# Side-chain swaps in a nanobody designed against 7,8-dihydroneopterin aldolase

The starting design was a nanobody (VHH) modelled against a largely helical surface of 7,8-dihydroneopterin aldolase from Muribaculaceae. Binding was never measured; every structure and outcome here is a computed prediction.

Target sequence: MKLTVSVDRMRLFARHGVSGQERRTGNLFEVSLTVSCPGAIEGAEADDLAHTVSYADLTELIRSEMSVPSQLIEHVAWRIARRVVADFPAVDAGSVTVSKLTPPCGAEMAAASVTLRWP

Starting nanobody: QVQLQESGGGLVQAGGSLRLSCAASGNISGIILEGWYRQAPGKERELVASISSSGRIYYADSVKGRFTISRDNAKNTVYLQMNSLKPEDTAVYYCAAADLNGEIVRLTDPAFYDYWGQGTQVTVSS

Here is the predicted structure of the unmutated complex.
């Protein structure tokens, strides 16, 4: 039996971008984070919050990492993954997608995205 | 260069309280002041408490309910309030900070932290 916990398409304003102007003006982003927590089954069975991975904790993690500007959205995805590995020993795998909505590039598109999966 | 400065250590009787402070200075952009370690004579350095960038808190089992970690981001300072002190709490206490670009390891692994203070002695007499 496997348990995953997800934050799906969390929308937030952040200041990631290659140019200094882009970082000053900011953009709208979406972040999705899914983690695999095989050790959290006992907490789910016992209705025991102390042995689960809380999606509330994951949303605060995302908010915190997204609040520090990066040039590359790949880097902020990396920082999110690093913090998950550091803080949540019950997690053995995960996937994070960071999407910049209406990116300032030469093409018409809804978003530009990066996805990092681990291991 | 980043510098971490601990203060608040000293001699206290068992059952007493101390409040440790650690202030970060220098080029602290991209640095998260996070944790307190201690090292008793002849023992390895152990994580006592940490507070992550998102506010997630860890305590070692030996200090749960007695110690409280907090952080003041405006002052770049992390605190450890130590109540109901015991002689086994006697150690040098070190504060630690992580770089945003640091090692991908568990927060209980000392390799997670990139910067360390010089330490402050806490002595608890019986």
């Amino acid at each position: 039996m496997k348990l995953t916990v997800s934050v799906d398409r969390m929308r937030l304003f952040a200041r990631h971008g290659v140019s200094g102007q882009e970082r000053r003006t900011g953009n709208l982003f979406e972040v999705s984070l899914t983690v695999s927590c095989p050790g959290a089954i006992e907490g789910a069975e016992a209705d025991d919050l102390a042995h689960t991975v809380s999606y509330a904790d994951l949303t605060e993690l995302i908010r915190s990492e997204m609040s520090v500007p990066s040039q590359l959205i790949e880097h902020v995805a990396w920082r999110i993954a690093r913090r998950v590995v550091a803080d949540f020993p019950a997690v053995d795998a995960g996937s994070v997608t960071v999407s910049k909505l209406t990116p300032p590039c030469g093409a018409e598109m809804a978003a530009a995205s990066v996805t990092l999966r681990w291991p | 260069q980043v510098q971490l400065q601990e203060s608040g250590g000293g001699l206290v009787q068992a059952g007493g309280s101390l409040r440790l402070s650690c202030a970060a200075s220098g080029n602290i952009s991209g640095i998260i002041l996070e944790g307190w370690y201690r090292q008793a004579p002849g023992k390895e350095r152990e994580l006592v408490a940490s507070i992550s960038s998102s506010g997630r808190i860890y305590y070692a089992d030996s200090v749960k309910g007695r110690f409280t970690i907090s952080r003041d981001n405006a002052k770049n300072t992390v605190y450890l309030q130590m109540n109901s002190l015991k002689p086994e709490d006697t150690a040098v206490y070190y504060c630690a900070a992580a770089d945003l670009n640091g090692e991908i390891v568990r927060l209980t692994d000392p390799a997670f932290y990139d910067y360390w203070g010089q330490g402050t002695q806490v002595t608890v007499s019986s």

Numbering runs sequentially along each chain, without an antibody scheme. The nanobody's CDR3 lay along the target helix running through Trp78, Arg82 and Ala86, making backbone hydrogen bonds to Arg82. In CDR2, Ser53 hydrogen-bonded to target Ser64 and Glu65, and Arg56 formed a salt bridge with target Asp57. In CDR1, Glu34 paired with target Arg83.

Each mutant was made from the best design so far, called the reference, and compared with it. All swaps were in the nanobody.

## S53V

S53V was predicted to be harmful. Serine had hydrogen-bonded to target Glu65 and, through backbone, to Ser64, whereas the mutant could not be placed reliably. Valine has no hydroxyl, and its branched hydrocarbon probably suited this polar spot poorly.

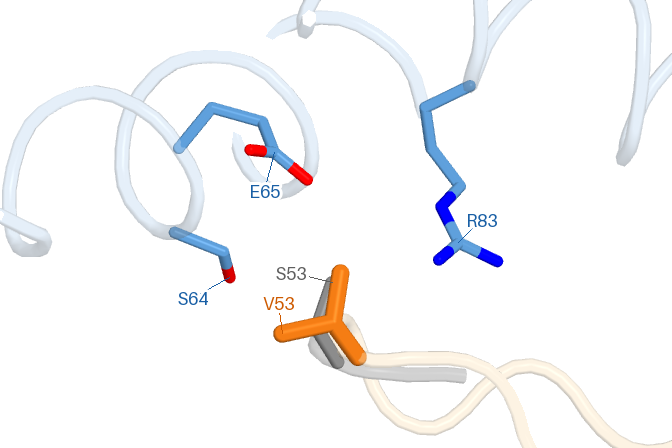
S53V beside target Ser64, Glu65 and Arg83, with the old side chain gray, the new one orange and target residues blue. Dashes in these pictures mark polar contacts in a single prediction; a bond that most other predictions lack is treated as absent in the text.

## S52F/G102K

The S52F/G102K mutant was a poorer predicted binder. Ser52 had only grazed target Arg83 and Asp87, while Gly102 had made a backbone hydrogen bond to target Arg82. No dependable pose emerged. Either larger side chain may have crowded the interface.

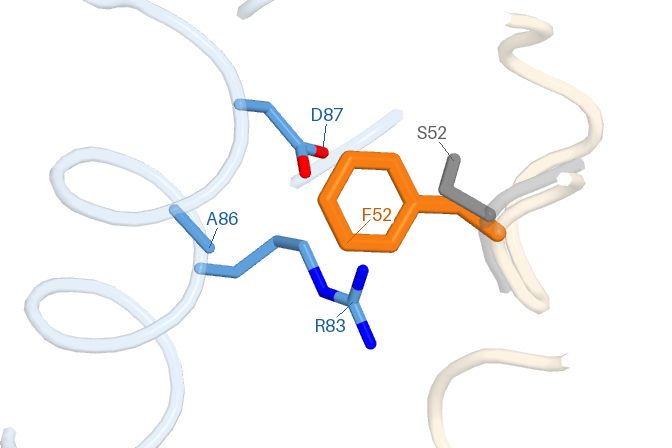
S52F, overlaid on the reference pose, with target Arg83, Ala86 and Asp87.

## V105W

V105W was predicted to improve binding greatly. In CDR3, valine had scarcely reached target Val85 and Ala86. Tryptophan packed against target Trp78, Ala81, Arg82, Val85, Trp118 and Pro119, so its broad ring apparently filled a mostly hydrophobic site that valine had left open.

The pose also shifted. Binder Ile32 settled against target Arg82 and Ala86, and binder Ser52 against Ala86. The nanobody gave up its Glu34 salt bridge, the bond from Ser53 to target Glu65 and the contact of Ser54 with target Glu60. This mutant became the reference.

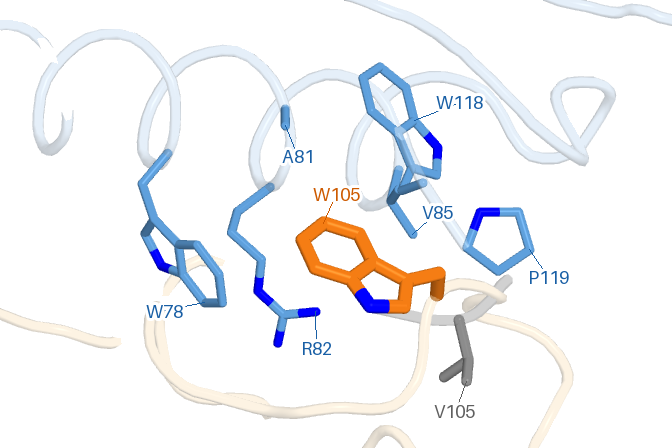
V105W, with the old binder overlaid on the new pose, among target Trp78, Ala81, Arg82, Val85, Trp118 and Pro119.

## S52K/L100W

S52K/L100W was predicted to be severely damaging. Ser52 had rested against target Ala86 and Asp87, hydrogen-bonding to the latter. Leu100 had lain against target Trp78, Arg79 and Arg82, with backbone hydrogen bonds to Trp78 and Arg82. The mutant had no convincing placement, suggesting that at least one of these close-fitting positions could not take the added bulk.

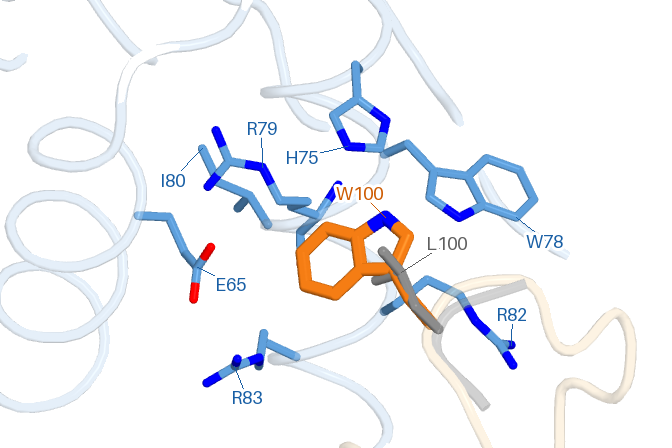
L100W, overlaid on the reference pose, with target Glu65, His75, Trp78, Arg79, Ile80, Arg82 and Arg83.

## N101E

The CDR3 swap N101E was predicted to impair binding. Asparagine had brushed target Trp78 and Arg82, and glutamate brushed only Trp78, forming no salt bridge with the nearby arginine. Such faint contacts did not explain the loss.

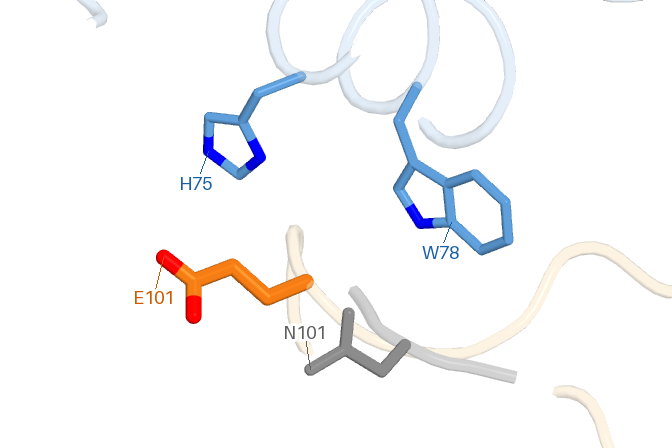
N101E near target His75 and Trp78.

## S54R

S54R gave a poorer predicted binder. In CDR2, serine had hydrogen-bonded to target Asp87. Arginine formed a salt bridge there, packed against target Leu61 and hydrogen-bonded to Ser64. However, binder Leu100, Trp105 and Leu107 lost their packing with target Trp78, Pro119 and Ala86, respectively. Those losses in CDR3 may have outweighed the local gains.

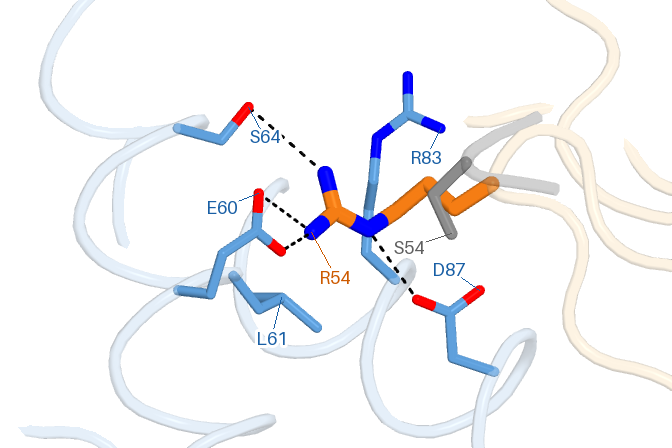
S54R with target Glu60, Leu61, Ser64, Arg83 and Asp87.

## G102S

G102S was predicted to be harmful. Glycine had made only glancing contact with target Trp78 and Arg82, and serine gained a backbone hydrogen bond to Arg82, so the contacts did not account for the result. CDR3 may have relied on backbone angles that glycine adopts most easily.

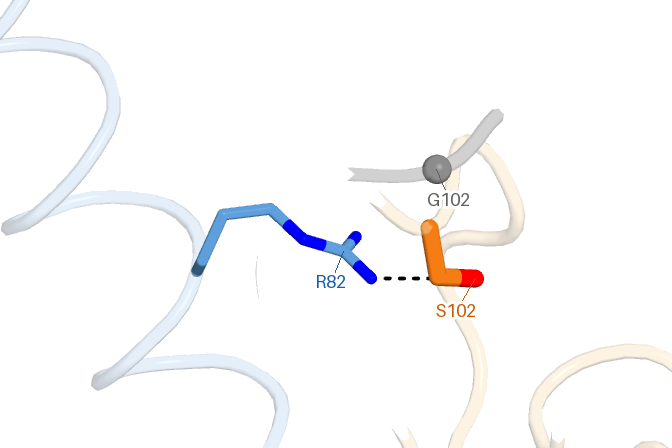
G102S beside target Arg82.

## D99N

D99N was predicted to be harmless, with no clear gain, and was not kept. Asp99 had made a backbone hydrogen bond to target Arg82, which the new asparagine hardly reached. Binder Asn101 picked up such a bond instead, perhaps compensating.

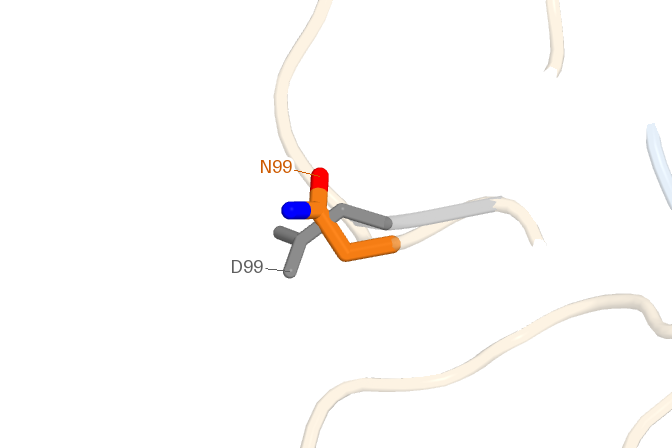
D99N, with no target residue close enough to be drawn.

## L107R/F112L

Together, L107R/F112L were predicted to impair binding. Leu107 had packed against target Ala86 and Pro89, whereas arginine only skimmed Pro89. Leu112 kept phenylalanine's contact with target Val85 and added a backbone hydrogen bond to Arg82. Elsewhere in the binder, Glu103 and Ile104 gained contacts while Ser52 and Leu100 lost some. Neither swap could be blamed alone.

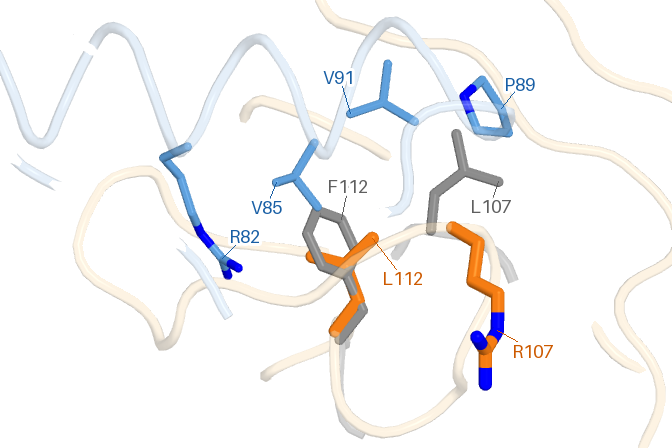
L107R/F112L, with the old binder overlaid on the new pose, near target Arg82, Val85, Pro89 and Val91.

## L100W/N101D

The L100W/N101D mutant was a far poorer predicted binder. Trp100 still lay against target Arg79 and Arg82, but lacked leucine's packing with Trp78 and its backbone hydrogen bond to Arg82. Asp101, like the asparagine before it, hardly met the target. Both mutants carrying L100W had fared very badly, which cast suspicion on the larger ring, although that swap was never tested alone.

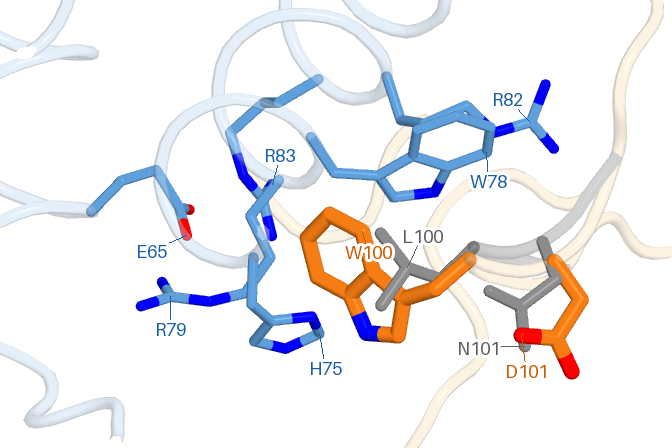
L100W/N101D with target Glu65, His75, Trp78, Arg79, Arg82 and Arg83.

## W105Y

W105Y was predicted to be damaging. Tryptophan had stretched from the target helix to Trp118 and Pro119, but tyrosine merely grazed target Val85. Neighboring CDR3 contacts rearranged, and binder Leu100 lost packing with target Trp78 and Arg82. An aromatic ring alone seemed insufficient, probably because tyrosine is smaller and has a polar tip.

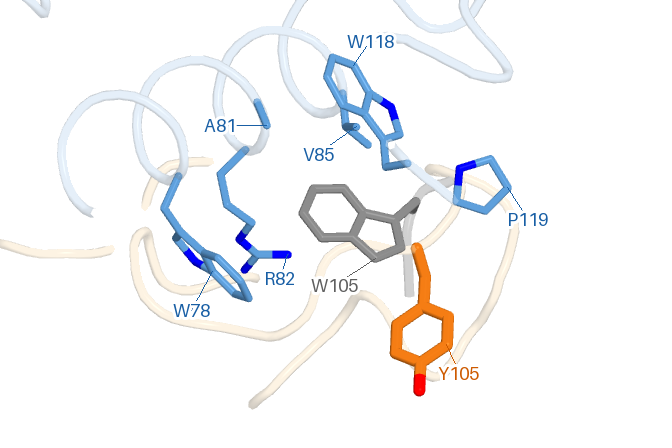
W105Y among target Trp78, Ala81, Arg82, Val85, Trp118 and Pro119.

## L107Q

L107Q was predicted to be advantageous. Leucine had rested on target Ala86 and Pro89. Glutamine kept the Pro89 contact and hydrogen-bonded to the target backbone at Val85 and Ala86. Carbonyls near a helix's end often lack partners, so an amide plausibly suited this spot. Although binder Ser52 lost its packing with target Ala86, the mutant became the reference, now carrying V105W/L107Q.

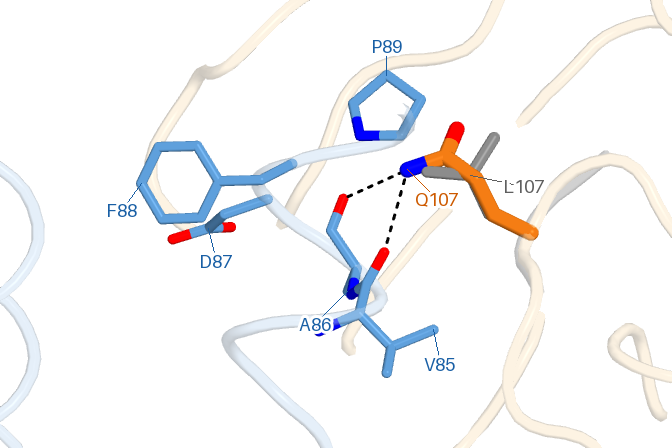
L107Q with target Val85, Ala86, Asp87, Phe88 and Pro89.

## R56Q

R56Q was predicted to be tolerated, leaving binding about level. Arginine had formed a salt bridge with target Asp57 and packed against Asp87 and Phe88, while glutamine kept only the Asp87 contact. The ion pair apparently contributed little, as often happens where water competes for the charges. The reference kept Arg56.

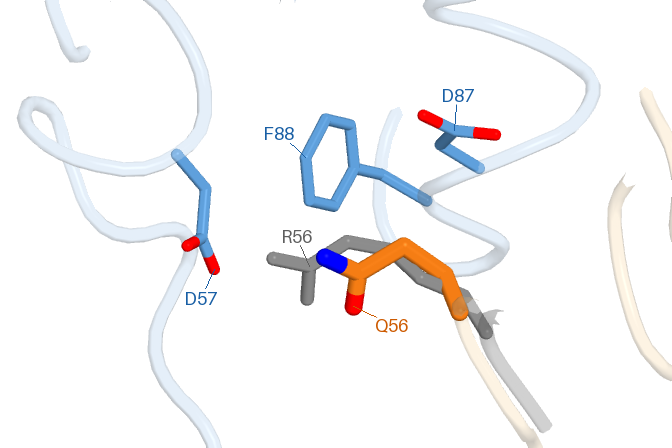
R56Q beside target Asp57, Asp87 and Phe88.

## I32S

I32S was predicted to be very harmful. In CDR1, isoleucine had packed against target Arg82 and Ala86, whereas serine only brushed Arg83. Binder Leu100 also lost its hold on target Trp78 and Arg79. The hydrophobic side chain therefore seemed both to cover the helix and to help seat CDR3.

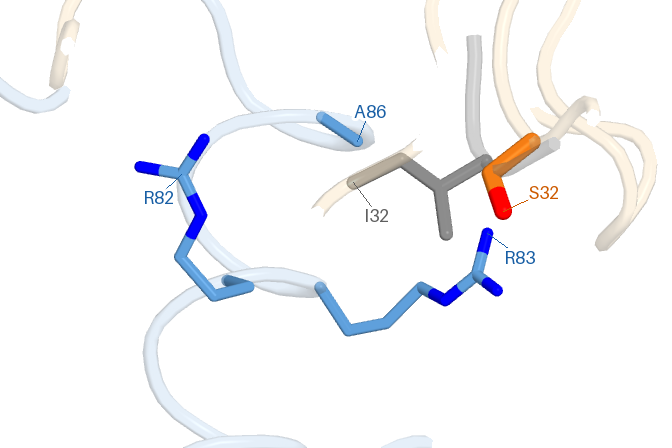
I32S with target Arg82, Arg83 and Ala86.

## I104Y

I104Y left predicted binding about the same and was not carried forward. Both residues made a backbone hydrogen bond to target Arg82. With the contact running through the main chain, the side chain probably mattered little.

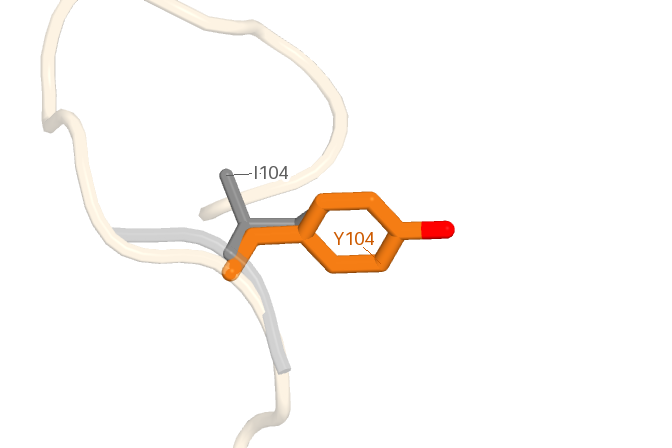
I104Y, with no target residue near enough to be drawn.

## G102V/R106M

G102V/R106M was predicted to impair binding sharply. Gly102 had lightly touched target Trp78 and Arg82, and Arg106 had leaned on target Asp92. The mutant could not be positioned with confidence. Valine may have strained the loop, consistent with the other replacements of Gly102, but losing the arginine could also have contributed.

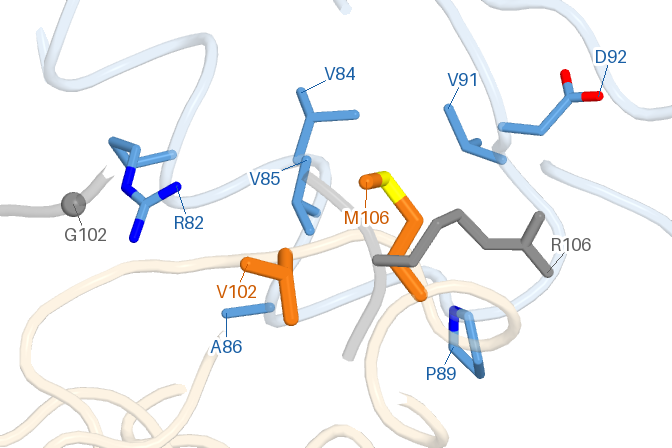
G102V/R106M, overlaid on the reference pose, with target Arg82, Val84, Val85, Ala86, Pro89, Val91 and Asp92.

## S54R/D114A

S54R/D114A was predicted to be helpful, and both swaps were kept. Arg54 replaced serine's hydrogen bond to target Asp87 with a salt bridge and packed against target Leu61. Position 114 in CDR3 had no steady target contact before or after. Binder Ile32 gained packing with target Arg83, while binder Leu100 lost packing with target Trp78.

S54R alone had been predicted to be harmful in an earlier reference, but this time binder Trp105 kept its contact with target Pro119. The different outcome could have come from D114A, from the presence of Gln107, or from both.

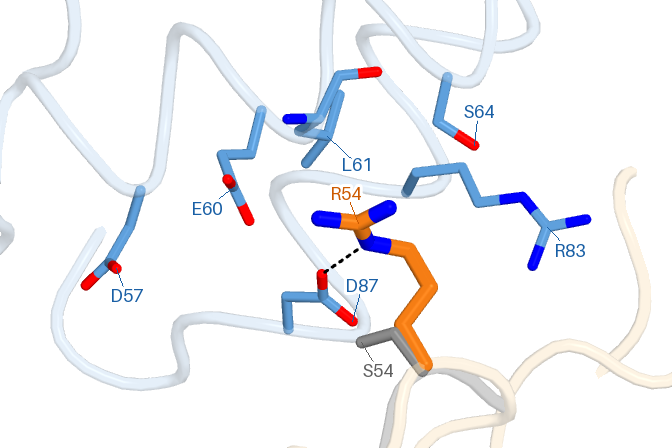
S54R with target Asp57, Glu60, Leu61, Ser64, Arg83 and Asp87.

## The final design: S54R/V105W/L107Q/D114A

The best design overall carried S54R/V105W/L107Q/D114A. It was a far better predicted binder than the start, and its interface was modelled with confidence.

Final nanobody: QVQLQESGGGLVQAGGSLRLSCAASGNISGIILEGWYRQAPGKERELVASISSRGRIYYADSVKGRFTISRDNAKNTVYLQMNSLKPEDTAVYYCAAADLNGEIWRQTDPAFYAYWGQGTQVTVSS

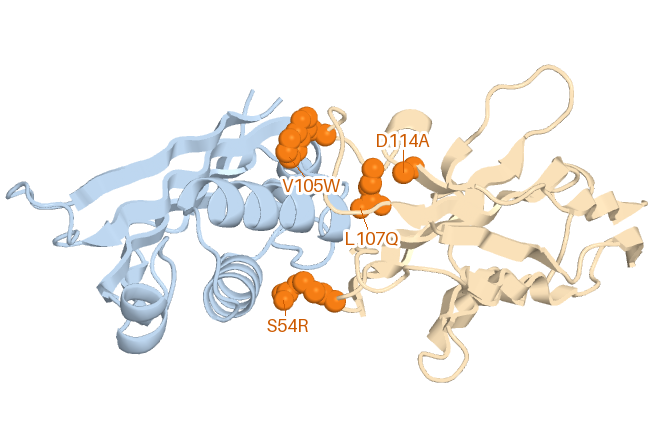
The whole final complex, with the target pale blue, the binder pale orange and the side chains that differ from the start as orange spheres.

## What this target wanted from a binder

The predictions favored hydrophobic cover along the target helix from Trp78 to Ala86. Above all, they favored tryptophan at binder position 105, reaching across to target Trp118 and Pro119. Binder Ile32 and probably Leu100 supported it with medium-sized aliphatic side chains, while CDR3 made backbone hydrogen bonds to target Arg82.

Toward the helix's end, they favored polar partners, most clearly glutamine at binder position 107 to bond with the target backbone. Binder Ser52 and Arg54 engaged target Asp87, though the arginine was favored only alongside Gln107 and Ala114. Binder positions 56, 99 and 104 each accepted the one swap tried.

The predictions argued against shrinking binder Ile32 to serine or Trp105 to tyrosine, replacing Gly102, or making position 101 acidic. Valine at 53 was disfavored in the starting pose. Bulky side chains at binder positions 52 and 100 also looked best avoided, although that evidence came only from paired swaps.